Substitutions in a minibinder against a NifU N-terminal domain protein

The target was the NIF system FeS cluster assembly NifU N-terminal domain-containing protein from Gammaproteobacteria.

Target sequence: MKLLKNKQHDLYNTTVMDLFYRSRYCENNNKLKGVSIECKKSDVATGSILKLICKTENNKISSARYQVYGCPYLMASAEWLCETVQGKSASQLKKLKIMDLMKILSIPTERKSIILILEDVVDGIRLQL

Starting minibinder: MEELEKEREKNIEELAKRLRRSKKEIRKAIQEYRERRGRKIEITEEQLDRLIERFLKLFERKLAWAANIDEYYDFISQMMIRRAFFLLSSQ

Predicted structure:
């Protein structure tokens, strides 16, 4: 069966599959009620785009949603990120170890730019807190 | 934005076309995958159609309008093959 003969970098672990299927924080309309901050970053090499839309309360993130354009790893990463930033302050966002996603999601080395996009978006949100 | 939305609709239609054309191969692969793990399972045509519809709705929600359709076809196929029993019971 061709579907199971793909190379190792095409084999997604169950964490990626679960995050993609869960889809709790995906936002497919452009309106988020209330005061919000947002940051959109892209990667020219892959054409990937990630936008985070957050509400804040007491200098912390009270809610986070994403819009994503890219591969399944980026979509799973965005879902993970929105869960992870809940309740975080600017100093806590600075301490996030987003590079750990490479191991958690088994992201192929050639797709390390996914980590860079996430780091850039988080920094953009952090500077607005 | 209207032009980008039309492109997403075309991508969704193309993904749907590929998945539906591959139904027999995917169904066979699901049953072979479970058999190798010591458990023979019969997945019906209706169950497979339901899985395909659920993934198409998820793909639409995620605004994946410029995603590599070949990669998403492979991803969704792998999910169905490796996770069919779990996914069907997790509604």
């Amino acid at each position: 069966m061709k579907l199971l003969k793909n190379k190792q970098h095409d084999l997604y672990n169950t964490t990626v599959m679960d995050l993609f299927y869960r889809s709790r924080y995906c936002e497919n309309n452009n309106k988020l009620k209330g005061v919000s901050i947002e940051c959109k970053k892209s990667d020219v090499a892959t054409g990937s785009i990630l936008k985070l839309i957050c509400k804040t309360e007491n200098n912390k993130i009270s809610s986070a949603r994403y819009q994503v354009y890219g591969c399944p790893y980026l979509m799973a990463s965005a879902e993970w990120l929105c869960e992870t930033v809940q309740g975080k302050s600017a100093s806590q966002l600075k301490k996030l170890k987003i590079m750990d996603l490479m191991k958690i999601l088994s992201i192929p080395t050639e797709r390390k730019s996914i980590i860079l996009i996430l780091e850039d978006v988080v920094d953009g949100i952090r500077l607005q807190l | 934005m209207e032009e980008l939305e039309k492109e997403r609709e075309k991508n969704i239609e193309e993904l749907a076309k590929r998945l539906r054309r591959s139904k027999k191969e995917i169904r066979k692969a699901i049953q072979e995958y479970r058999e190798r793990r010591g458990r023979k399972i019969e997945i019906t045509e209706e169950q497979l159609d339901r899985l395909i519809e659920r993934f198409l709705k998820l793909f639409e929600r995620k605004l994946a309008w410029a995603a590599n359709i070949d990669e998403y076809y492979d991803f969704i196929s792998q999910m169905m093959i490796r996770r069919a029993f779990f996914l069907l019971s997790s509604q």

All structures and effects on binding are computed estimates, and none has been tested experimentally.

The first step made E25A, F55N, K62Y and M79H in the binder, and the predicted call was reduced binding. A25 gave up contact with target M1. Y62 spread across target F20, C26, V68 and M75 but lost lysine's hydrogen bond to target S23. N55 and H79 both still met target Y21, although polar side chains may suit that ring less well than the hydrophobic ones they replaced. The starting design remained the incumbent, the best design so far.

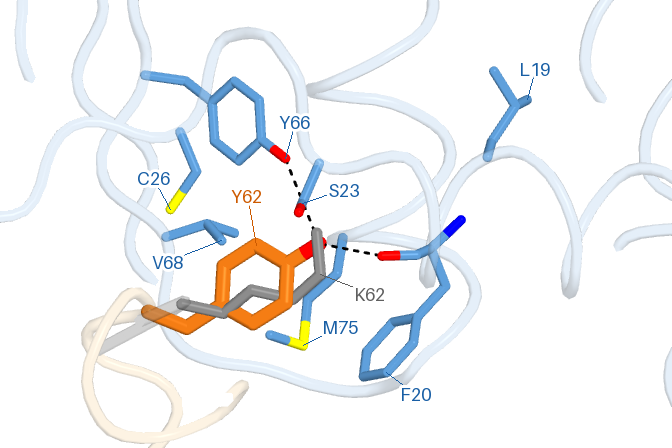
K62Y near target F20, S23, C26 and M75, with the old side chain gray, the new one orange and the target's residues blue. Here and below, any dashes link polar atoms that lie close in one sampled model; the text counts only contacts that most of the models share.

Step two combined L4P, F59M, K62L and F86E. In silico, affinity improved over the incumbent. In the loop after the binder's second helix, L62 gave up lysine's hydrogen bonds but stayed against target F20, C26 and M75. Nearby, M59 reached target F20, which the phenylalanine had not steadily touched. Flexible, uncharged side chains plausibly suited this greasy patch, while positions 4 and 86 stayed clear of the target. No substitution was tested alone, and all four were carried forward.

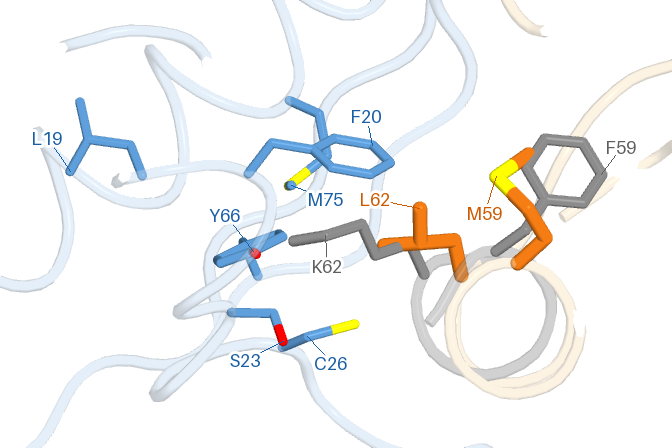
K62L and F59M near target F20, C26 and M75.

With E32P and F55A, the binder was expected to bind far less avidly than the incumbent. Alanine was too short to replace F55 against target Y21, and binder L87 also lost that ring. P32 removed only a glancing contact with target M1, but proline may have disturbed the first helix. The incumbent stayed.

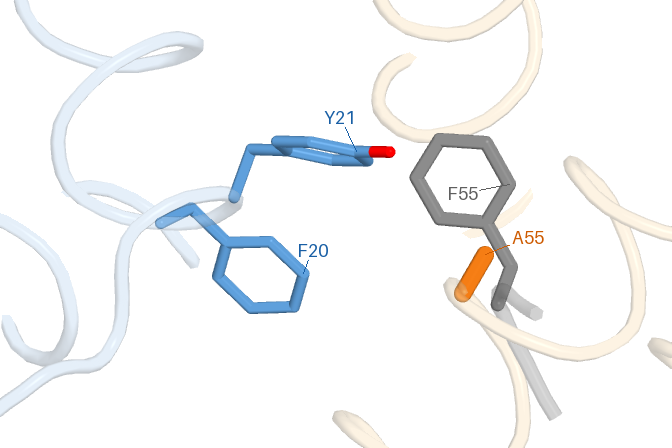
F55A beside target F20 and Y21.

After E2M, E71Q, Y73M and F75M, binding was tentatively predicted to be much reduced. The variant could not be placed reliably on the target, so only the old contacts offered clues. In the binder's third helix, E71 had formed a salt bridge with target R111, and F75 had nestled among target Y12, V16, M17, F20 and P72. Losing the charge or the ring could have been costly. The other two positions had made no lasting contact.

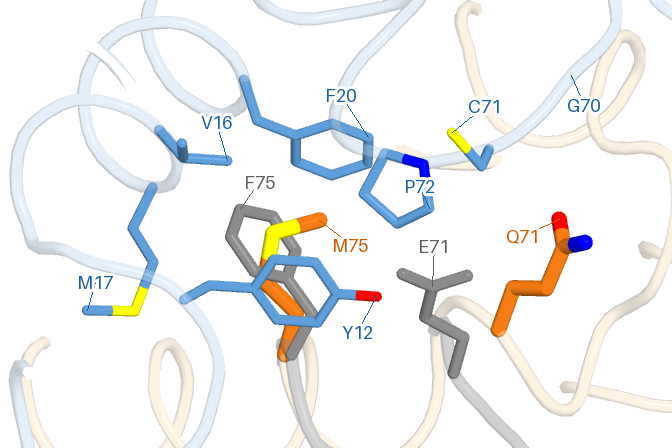
F75M and E71Q near target Y12, V16, M17, F20 and P72.

Following E25D, A29M, Y33M and E71D, the model showed a large loss in affinity. D71 kept the salt bridge to target R111, but the shorter acid lost target Y12 and P72 and sat near the like charge of target D10. This suggested that reach mattered as well as charge. D25 lost a faint touch on target L4, and new contacts from M29 and M33 to target L4 and M1, respectively, did not rescue the variant.

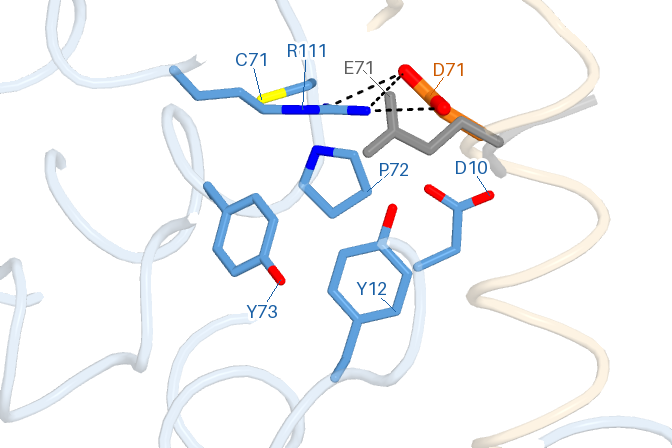
E71D near target D10, Y12, P72 and R111.

The S22L and F55N variant was predicted to lose a great deal of affinity. Position 22 stayed off the interface, while N55 only grazed target Y21. As with alanine at 55, binder L87 left that tyrosine and binder R82 lost its hydrogen bond to the backbone of target Y12. The phenylalanine may therefore have helped seat the third helix too.

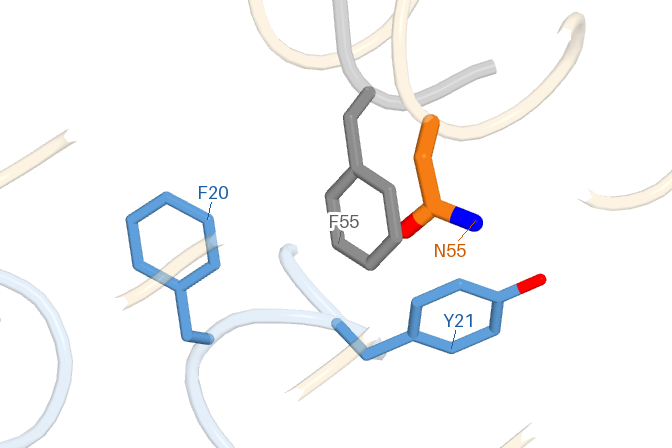
F55N beside target F20 and Y21.

Step seven brought E3D, Y33D, W65L and M79L, and the prediction was weaker binding. L65 kept target Y69 but lost G70, which the broader tryptophan had covered. L79 kept target M17 but no longer reached Y21, perhaps because leucine is shorter than methionine. Neither aspartate engaged the target. The binder also shifted, and its R82 lost hold of target Y12 and M17.

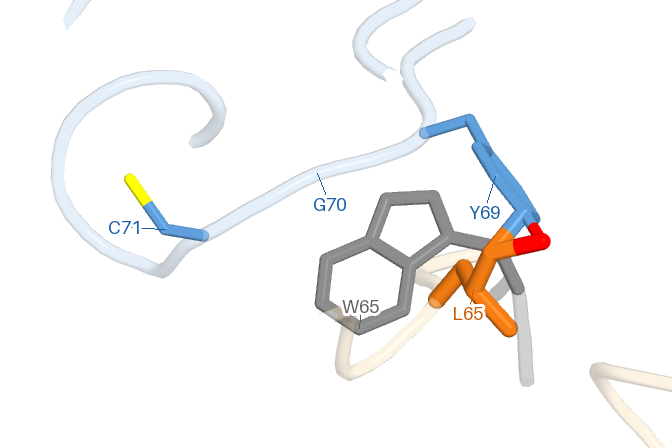
W65L beside target Y69, G70 and C71.

In silico, the affinity of the R18W, W65S, Y73T and Q78L variant fell far below the incumbent's. No dependable bound arrangement emerged. Binder W65 had rested on target Y69 and G70, a surface serine could hardly cover, and Q78 had touched target M17. Positions 18 and 73 had lacked stable target contacts, so the cause remained uncertain.

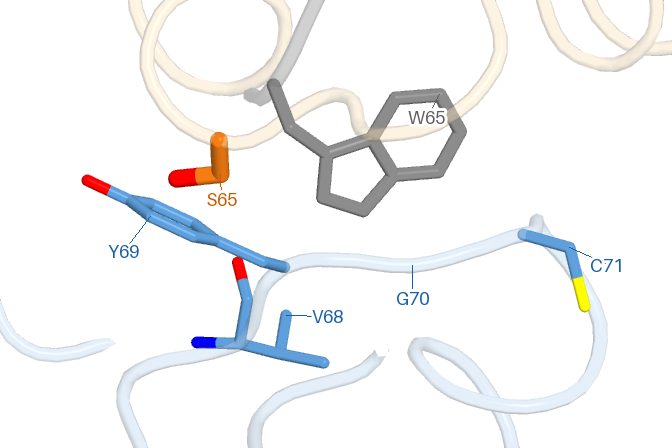
W65S near target V68, Y69, G70 and C71, with the variant laid onto the earlier design's pose.

A binder carrying M1P, E2S, M79A and L87V was expected to bind less avidly. Its own M1 had lain against target I49 and Y69, and proline lost both. A79 retained target M17 but fell short of Y21, whereas V87 preserved its contact with Y21 and S2 stayed uninvolved. Trimming the two long methionines was a plausible cost, and the incumbent from step two stood.

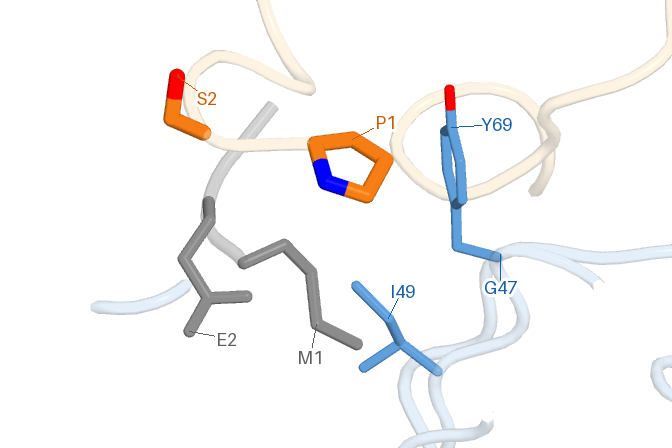
M1P and E2S near target G47, I49 and Y69, with the old binder laid onto the new pose.

After L63P and A64G, binding was tentatively predicted to improve. In the loop between the second and third helices, P63 only brushed target V68, Y69 and M75, where leucine had leaned on Y69. G64, however, formed a backbone-to-backbone hydrogen bond with target G70. Proline restricts a backbone and glycine permits unusual angles, so together they may have shaped the loop for a closer approach. Binder Y73 also gained target L3, and M79 gained target F20. Both substitutions were carried into the new incumbent.

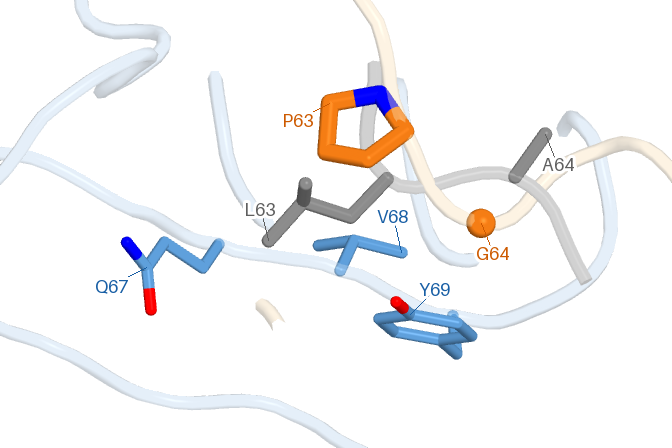
L63P and A64G beside target Q67, V68 and Y69.

With E25K, E71Q, F75A and R83K, the computed result was a large loss in affinity relative to this incumbent. The complex could not be modeled with confidence. Binder E25 had hydrogen-bonded to the backbone of target M1, and R83 had paired with target D18. As in step four, the charge facing target R111 and the ring at 75 were removed together, so their separate costs were unknown.

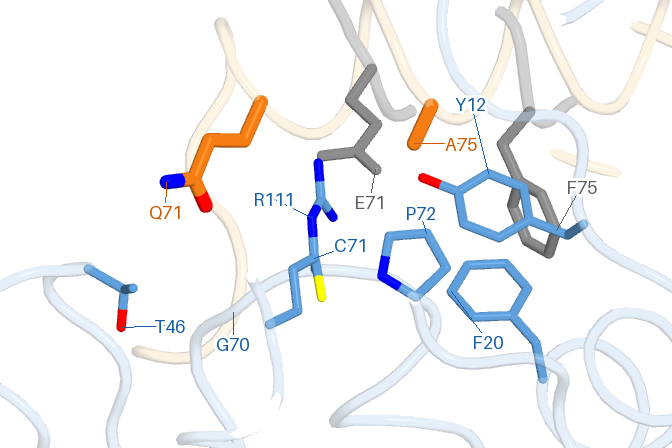
F75A and E71Q near target Y12, F20, P72 and R111.

The E3G, F55W, L58A and F75V variant was predicted to lose affinity heavily, and it too lacked a reliable placement. Binder E3 had touched target Y69, F55 had met target Y21, and L58 had spanned target F20 and Y21. Alanine and valine probably left hydrophobic gaps, while tryptophan may have been too bulky. Valine, like methionine and alanine before it, could not be expected to reproduce the flat face of F75.

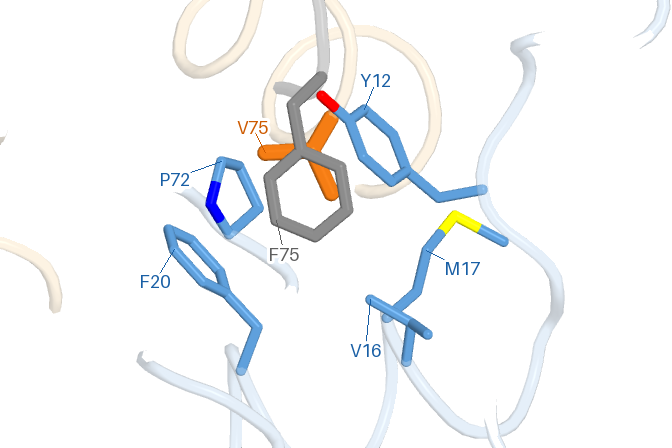
F75V among target Y12, V16, M17, F20 and P72.

Step thirteen made G64V, Y73V, M79L and S90N, and the predicted call was sharply reduced binding. V64 touched target V68 and M75 but lost the backbone hydrogen bond to G70, possibly because branched valine restricted the loop. V73 lost target L3, L79 again missed target Y21, and N90 lost a faint contact with that same ring.

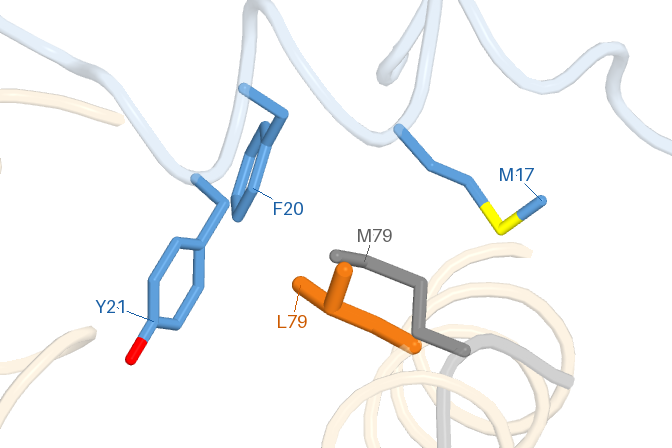
M79L beside target M17, F20 and Y21.

In silico, S22N with R83F lowered affinity relative to the incumbent. Position 22 merely exchanged a light touch on target M1 for one on L3. F83, in the third helix, lay against target T14 and M17 but could not form arginine's salt bridge with D18. Nonpolar contact apparently did not make up for the lost charge pair.

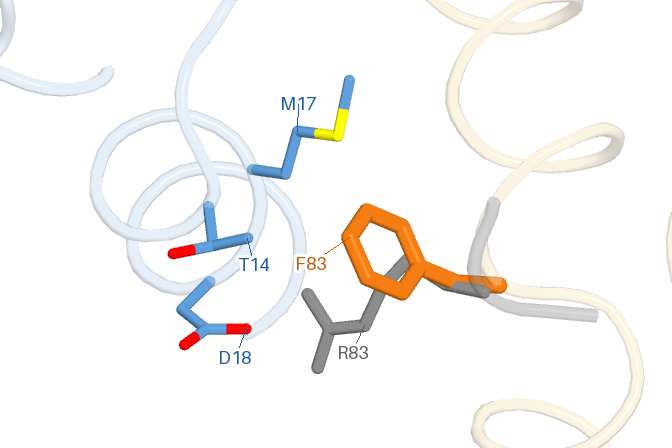
R83F near target T14, M17 and D18.

The binder with G64V, Y73V, M79L and R83F was expected to bind much less avidly. The losses at target G70, L3 and Y21 seen in step thirteen recurred, with V64 now resting on target Y69. F83 lay against target Y21 and the charged D18. Binder R82 took over the salt bridge to D18 but lost its hydrogen bond to the target Y12 backbone, so that repair was incomplete.

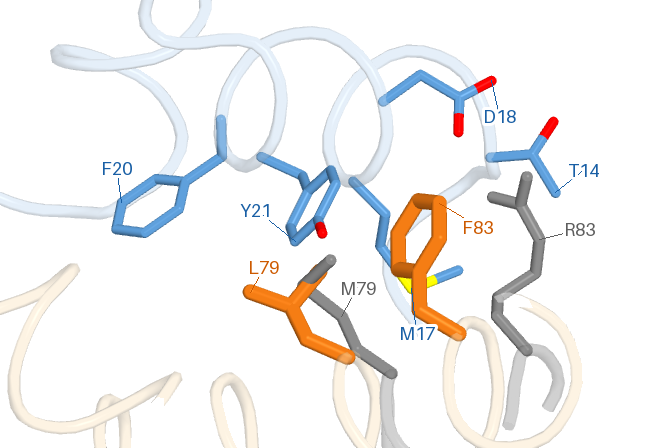
M79L and R83F near target M17, D18, F20 and Y21.

After A67P and R83F, binding was tentatively predicted to drop steeply. F83 again met target T14 and M17 without the salt bridge, and P67 just skimmed target Y69. The binder shifted, and its M1 lost target I49, Q67 and V68. The decline exceeded that of step fourteen, hinting that proline at this point in the loop added a cost.

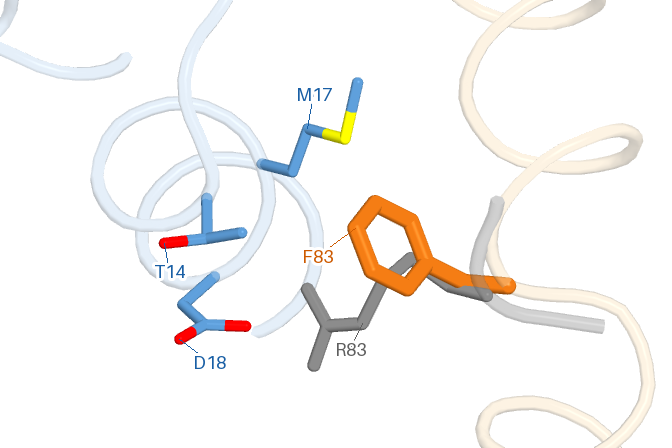
R83F beside target T14, M17 and D18.

The best design overall came from step ten and carried L4P, F59M, K62L, L63P, A64G and F86E. Its interface was modeled with confidence, and it was predicted to bind far better than the start.

Final minibinder: MEEPEKEREKNIEELAKRLRRSKKEIRKAIQEYRERRGRKIEITEEQLDRLIERFLKLMERLPGWAANIDEYYDFISQMMIRRAFELLSSQ

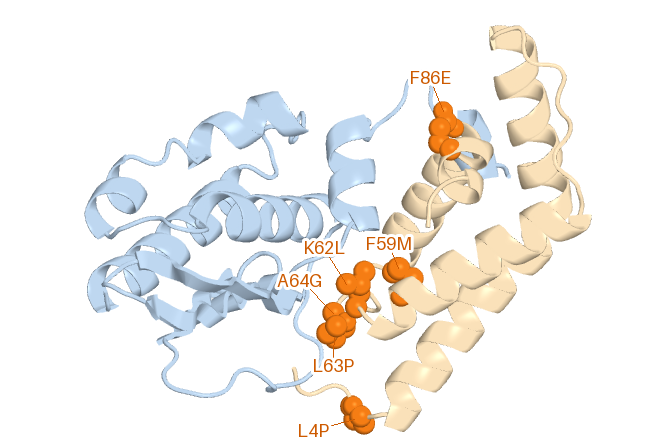
The whole final complex, with the target pale blue, the binder pale orange and side chains that differ from the start as orange spheres.

Although substitutions always came in groups, the predictions favored hydrophobic cover over target M17, F20 and Y21: phenylalanine at binder positions 55 and 75, leucine at 58 and 62, and methionine at 59 and 79. Binder Y72, never varied, also lay on target F20 and hydrogen-bonded to the backbone of target G70 and C71. Around this core, they favored a full-length glutamate at 71 for target R111 and Y12, arginine at 83 for target D18, and arginine at 82 for the target Y12 backbone. Along target Q67 to G70, they favored a long hydrophobic residue at binder position 1 and the P63 and G64 pair. Changes to avoid, by these predictions, were smaller or polar residues in the core, a shortened or neutral side chain at 71, loss of the charge at 83, and valine at 64. Added contacts at the rim did not appear to offset such losses.